The target is a PilZ domain-containing protein from Alteromonadaceae.

Target sequence: MLAYDDNRNFYRMLINAECKITTKDDSFTGVCKDLSASGMSFELENKLLTVGTTVTIEIDSQNREIPSFSADAKVVREPISHDNKYVIGVKFTQMH

Starting minibinder: QEEEEEEEKDLLSAYIIALHLFPRVKKIVEENGDEPSEEEIFRAYYRRFRRKFSSRRLKKYRKKFVRNFRRDIRALLKERKEEQ

Computed backbone of the complex, before any changes:
């Protein structure tokens, strides 16, 4: 049985939308850079989340009539850093 | 310029709508073993959002999400067949 997810089968939307990332102890505001049915990446300033970290992510559309998208996720890639920003890739473990 | 920004917000909204529907459609595929009809997909969409949107907005978002949502449904069906 394959142990990894194939993110490349799903449509990936490139966006720059604000998202909220919640860990066990903290919550952060980030910028979602891409989004698919299997996972997403987001950018945080001055904060690193390491591989294996579990989070809850919430993405609001700019339309109040649409419920936010929320999911549990796990960091699956080494973060990419540039300046004081980190791009973090996660795989959804449960959509809400 | 503002028209392009509004179109990008509408595409994001349509995609978030698709993400809300994806788990339900996935469950339908898993339960029935068959590709859902377009009618079944839109019934789920209308049931989920009819109380949230005007009729005009329901048509707008229905039109905008279908292409990308069909791609994701096809990917899911391919994965299911390969696992069986």

All structures and outcomes here are computed predictions, and none has been tested experimentally.

The first mutant of the binder, K9E/F22R/R57E, ranks lower than the starting design, which remains the incumbent. It reverses two charges, in helix 1 and in a loop, and trades an aromatic ring on helix 1 for arginine. Neither design docks convincingly, so contacts cannot explain the drop.

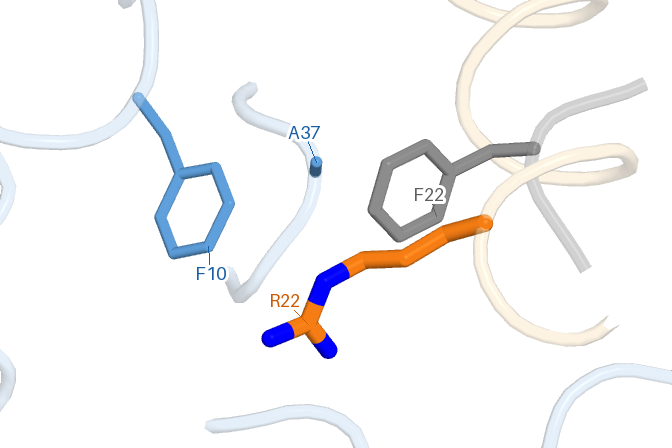
F22R is shown with target Phe10 and Ala37, with the old side chain gray, the new one orange and target residues blue. The close-ups each come from a single predicted structure, whose polar contacts are dashed; the text goes by what most predictions agree on, which may be fewer bonds.

E5K is predicted to be harmless, but brings no real gain and is not kept. It puts a positive charge into the acidic start of helix 1, and the binder's placement stays uncertain.

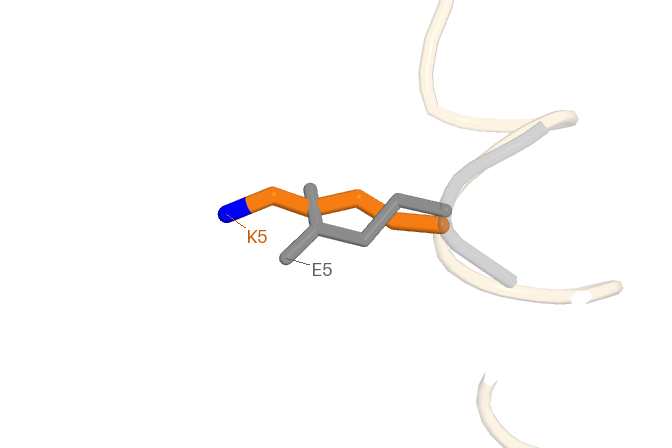
E5K is shown with no target residue close enough to draw.

Y15F/I16F/F22D is predicted to be harmful. Helix 1 loses a hydroxyl, gains a ring in place of a branched side chain and exchanges another ring for a carboxylate. Without a reliable complex, the three effects cannot be untangled.

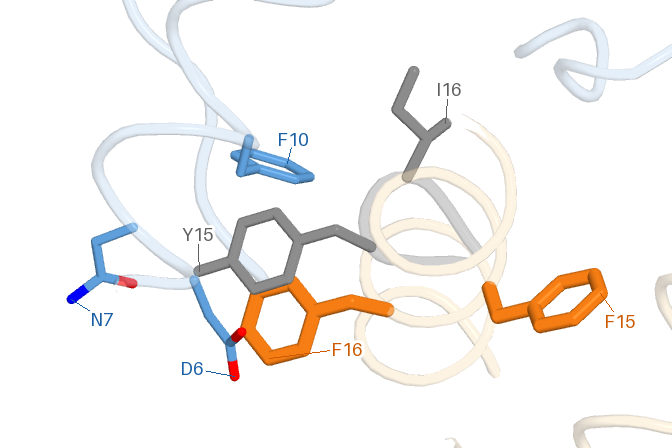
I16F and Y15F appear with target Asp6, Asn7 and Phe10, the old binder superposed on the new pose.

With L19K/F53Y/R57H, the design ranks lower. A hydrophobic position on helix 1 becomes charged, a ring on helix 2 gains a hydroxyl, and a loop arginine becomes histidine. Losing the leucine could be costly, but no trustworthy contacts show it.

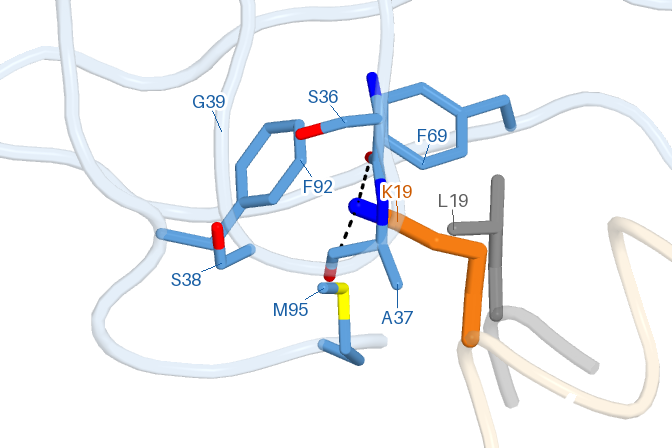
L19K appears with target residues including Ala37, Phe69 and Met95, the old binder superposed on the new pose.

The mutant L12E/I16G/F22R is predicted to diminish binding. It strips three hydrophobic side chains from helix 1 and introduces a glycine, which tends to loosen helices. Either might matter, although the docking remains too uncertain to say.

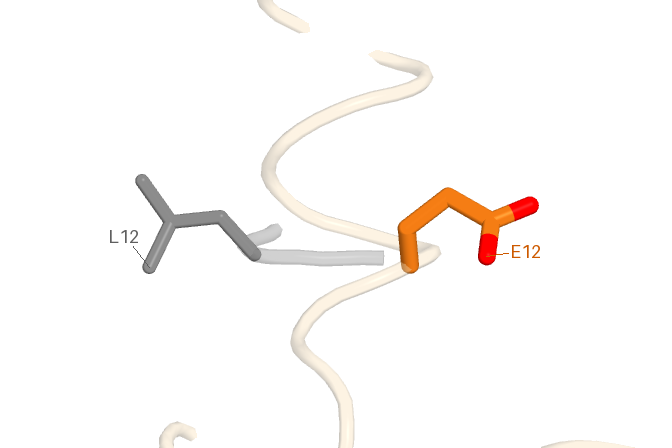
L12E is shown with the old binder superposed on the new pose and no target residue within drawing range.

L11F on its own ranks lower. This helix 1 position stays hydrophobic, so the bulk or flat shape of the ring may be the difficulty, though there is no dependable interface to check that against.

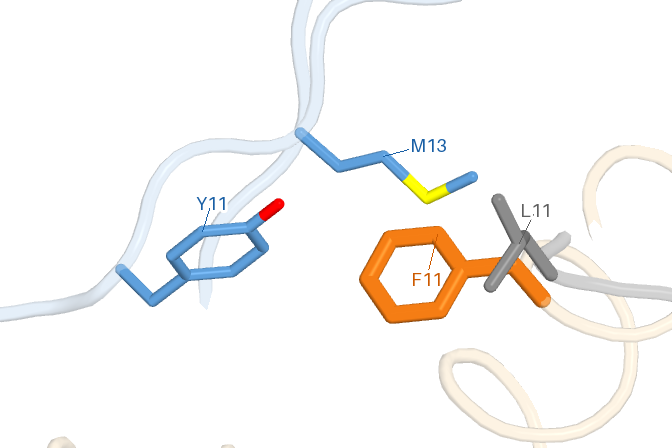
L11F is shown beside target Tyr11 and Met13.

In helix 3, Y61N is predicted to be harmful. Asparagine is smaller than tyrosine and a poorer helix former, so the cost might lie in the binder's own fold. Its position on the target is still unresolved.

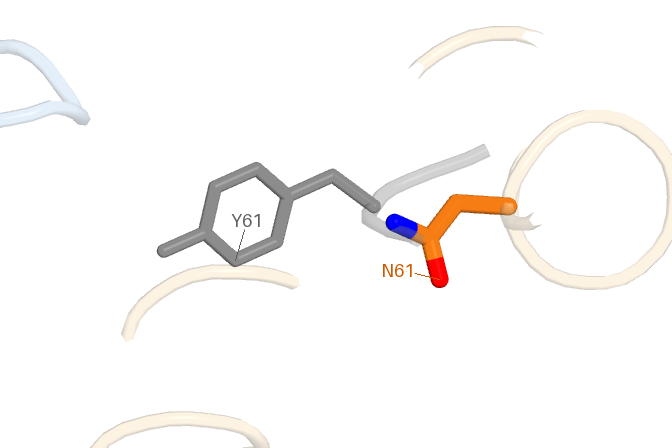
Y61N is shown with the old binder overlaid on the new pose and no target residue near enough to draw.

F22D alone is predicted to diminish binding, again without a settled complex. Every mutant that puts a charge at this helix 1 position has fallen behind, and this one isolates the replacement, suggesting that the hydrophobic ring is worth keeping.

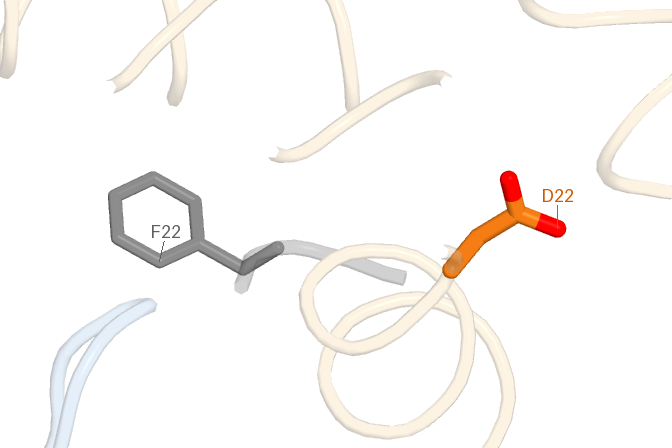
F22D is shown with the old binder overlaid on the new pose and no target residue in range.

E79L leaves the ranking about where it was and is not carried forward. Exchanging a carboxylate for a hydrophobic side chain late in helix 3 is not enough to define a binding mode.

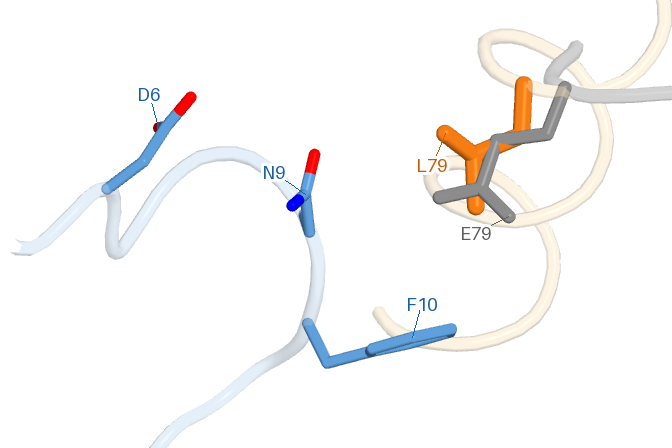
E79L is shown with target Asp6, Asn9 and Phe10.

R48K is predicted to be harmless. It preserves the positive charge on helix 2 and leaves the docking just as uncertain, so the starting design is still the incumbent.

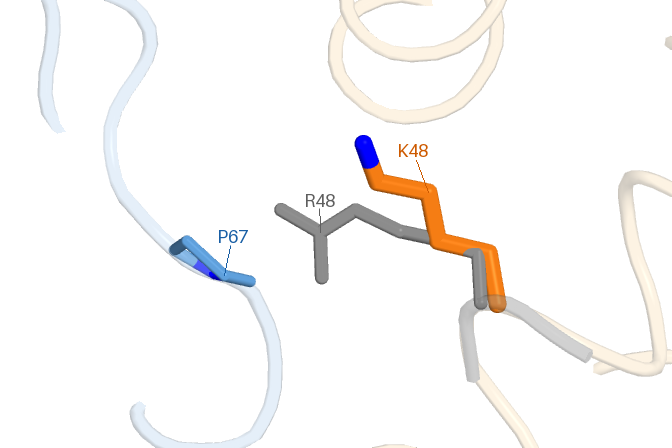
R48K is shown beside target Pro67.

L19F/H20R/R71V ranks lower. Two neighboring side chains on helix 1 grow larger, while helix 3 gives up a long, charged arginine for a short valine. With no reliable placement before or after, the cause of the loss stays open.

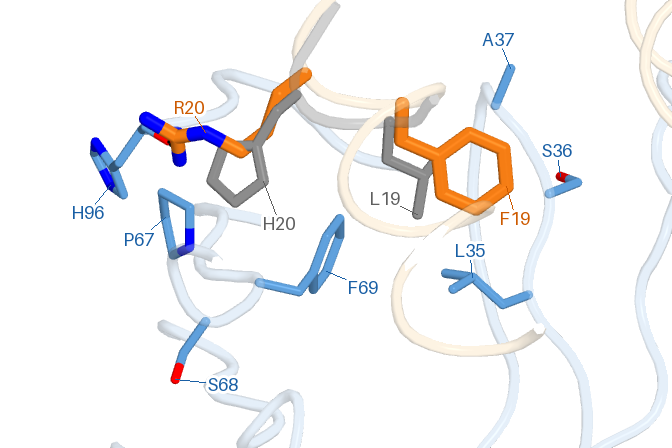
L19F and H20R appear with target residues including Leu35, Ala37, Pro67, Ser68 and Phe69.

A75I is predicted to boost binding and becomes the incumbent. For the first time the binder has a credible placement, with its Ile75 on helix 3 lying against Arg8, Asn9 and Phe10 in a target loop. Alanine offers only a methyl group, and the larger branched side chain plausibly anchors the helix by reaching the phenyl ring and the nonpolar parts of its neighbors. Helix 1 also has defined partners now: binder Ile17 meets target Ile66, and binder Leu19 meets target Leu35, Ala37 and Phe69.

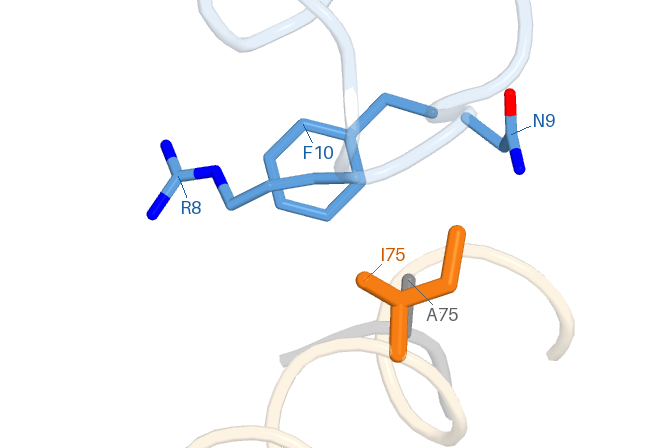
A75I is shown with target Arg8, Asn9 and Phe10.

Built on that incumbent, I17V/L19G/I75M ranks far lower, and the docking becomes uncertain again. Glycine leaves nothing to fill the hydrophobic patch formed by target Leu35, Ala37 and Phe69, and may also weaken helix 1. That makes L19G a natural suspect, but valine also shortens the side chain facing target Ile66, and a flexible methionine replaces the branched residue beside target Phe10. Any of the three could contribute.

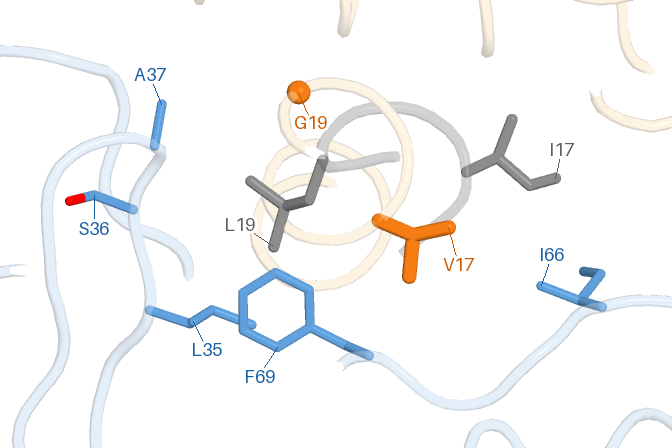
L19G and I17V appear with target Leu35, Ser36, Ala37, Ile66 and Phe69, the mutant superposed on the earlier design's pose.

I17L/P23A/I75V is predicted to boost binding greatly, and all three replacements pass into the new incumbent. Each position keeps its partners: binder Leu17 rests on target Ile66, binder Ala23 on target Met95, and binder Val75 on target Arg8, Asn9 and Phe10. The differences appear elsewhere. Binder Ile16 now reaches target Ile59, binder His20 settles against target Pro67, and binder Lys64 forms a hydrogen bond to target Tyr11. Meanwhile, binder Tyr15 and Phe49 let go of target Ser36 and Pro67, respectively.

Alanine restores the backbone NH that proline lacks, and leucine favors a helix more than isoleucine does, so a better formed helix 1 may seat more closely on the target. Valine keeps a branched hydrophobic group at position 75 with one carbon fewer. Since the three arrive together, the gain cannot be assigned to any one of them.

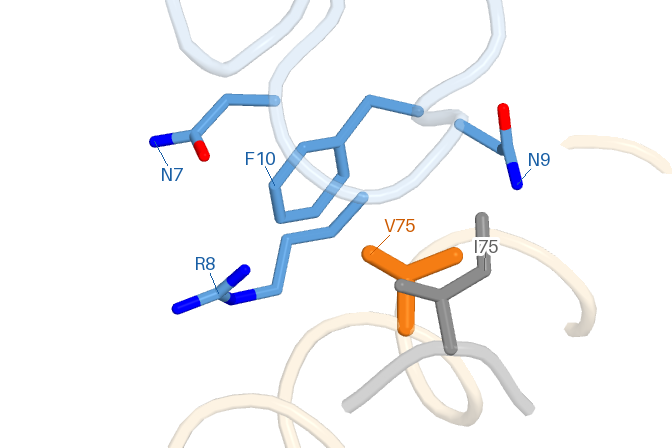
I75V is shown with target Asn7, Arg8, Asn9 and Phe10.

S13E/F65M/V75S is predicted to be very harmful. Binder Ser13 donates or accepts a hydrogen bond at the backbone of target Ser61, whereas the longer glutamate bonds to target Asn63 and lies against it and Ile66. Binder Phe65 only grazes target Tyr11 and Met13, and methionine there makes no lasting contact. At position 75, the small polar serine merely brushes target Asn9 and Phe10, which fits the idea that this loop needs a hydrophobic partner.

Elsewhere, binder Lys9, Ile16 and Glu79 lose target Gln62, Ile59 and Phe10, respectively. New contacts from binder Tyr15 to target Ser36 and from binder Phe22 to target Met95 evidently do not compensate. The pattern suggests a shifted interface, though the share of each replacement is unknown.

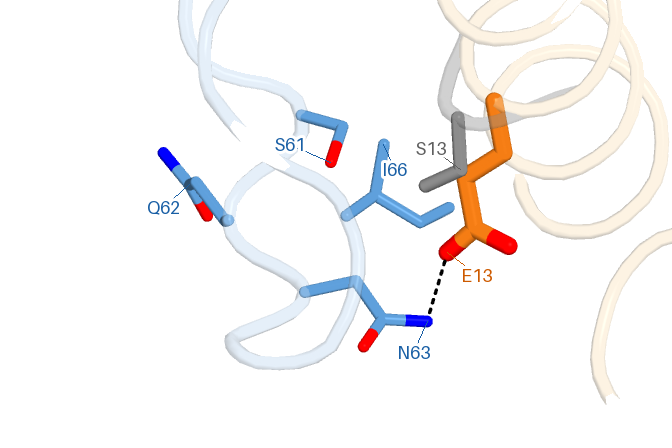
S13E is shown with target Ser61, Gln62, Asn63 and Ile66.

With Y15F/S55E/V75I, the design ranks far below the incumbent. The ring at binder position 15 still sits against target Tyr11, Met13 and Leu35, but without the hydroxyl its hydrogen bonds to the backbone of target Tyr11 and Leu35 are gone. Binder position 55, in a loop, has no stable contact with the target as either residue. Binder Ile75 keeps target Asn9 and Phe10 but loses Arg8. Binder Lys52 picks up target Glu65, while binder Ser13, Ile16 and Phe22 part from target Ser61, Ile59 and Phe10, respectively.

The missing hydroxyl is a plausible cause, since it ties together two separate stretches of target backbone. It is never removed on its own, however, and isoleucine at position 75, though better than alanine earlier, may fit less well than valine here.

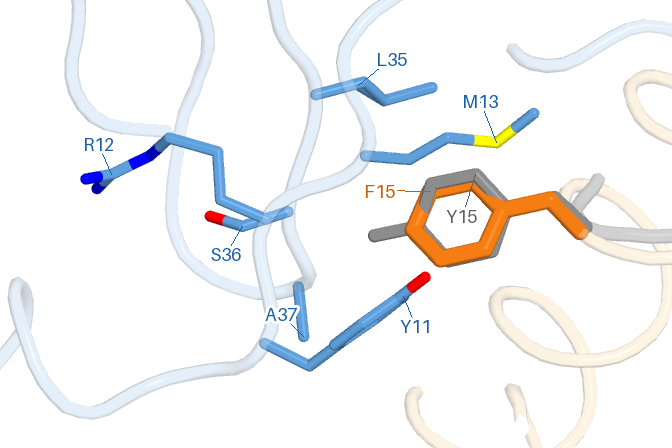
Y15F is shown with target residues including Tyr11, Met13 and Leu35.

L12N/S13I/D72S is predicted to diminish binding sharply, and the binder no longer finds a dependable placement. In the incumbent, binder Leu12 lightly touches target Ile15, Ala17 and Asp60 through Gln62, and asparagine makes this spot polar. Isoleucine at position 13 has no hydroxyl to offer the backbone of target Ser61. Binder Asp72 lies against target Phe10 and hydrogen bonds to the backbone of target Tyr11, which the shorter serine may not reach. Losing polar anchors on both helices could explain the collapse, but the effects are not separated.

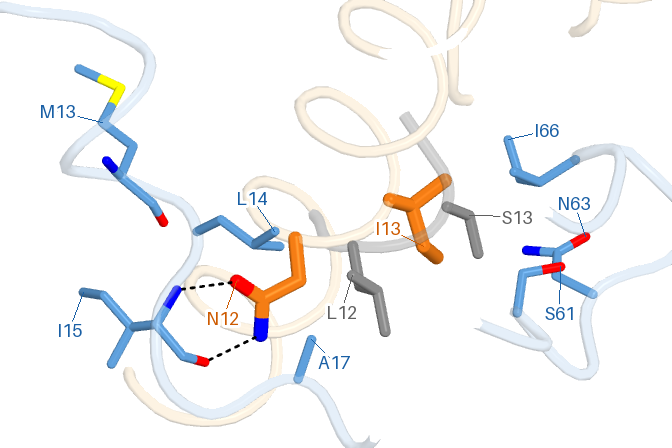
L12N and S13I appear with target residues including Ile15, Ala17, Ser61, Asn63 and Ile66.

The best design overall carries I17L/P23A/A75V relative to the start. It ranks far higher than the starting design and has a confidently predicted interface.

Final minibinder: QEEEEEEEKDLLSAYILALHLFARVKKIVEENGDEPSEEEIFRAYYRRFRRKFSSRRLKKYRKKFVRNFRRDIRVLLKERKEEQ

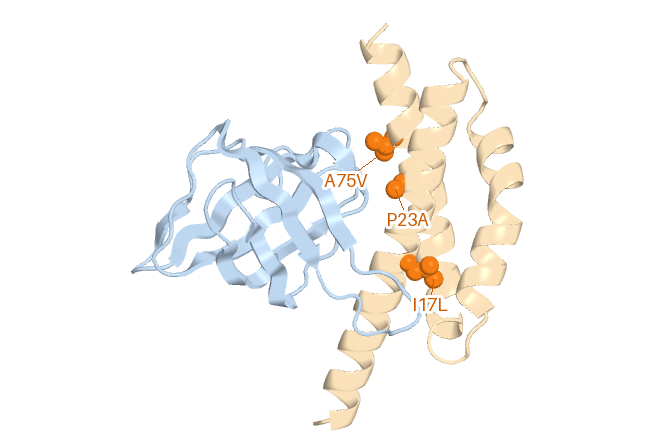
The whole final complex is shown with the target pale blue, the binder pale orange and the side chains that differ from the start as orange spheres.

Against this target, the predictions favor a binder that presents two helices, combining hydrophobic packing with hydrogen bonds to the target's backbone. Helix 1 carries a nonpolar face: binder Ile16 covers target Ile59, Ser61 and Phe69, binder Leu17 meets target Ile66, and binder Leu19 sits among target Leu35, Ala37 and Phe69. An aromatic binder Phe22 spans target Phe10 and Ala37, and a small, helix-friendly binder Ala23 faces target Met95. Around this face, binder Ser13, Tyr15 and His20 supply polar groups for the target backbone, at Ser61, at Tyr11 and Leu35, and at Pro67 and Ser68, respectively.

On helix 3, the predictions favor a branched hydrophobic side chain at position 75 against target Arg8, Asn9 and Phe10. Isoleucine helps on its own, and valine appears in the best design. Binder Arg71 and Asp72 hold the backbone of target Asn9 and Tyr11, and binder Lys64 and Asn68 add further contacts to that tyrosine.

The clearest replacements to avoid are F22D, L11F and Y61N, each predicted to be harmful alone in the starting design. Evidence from combined replacements is less direct, but argues against glycine or charge on the nonpolar face of helix 1, serine or methionine at position 75, and giving up the backbone hydrogen bonds made by binder Ser13, Tyr15 and Asp72.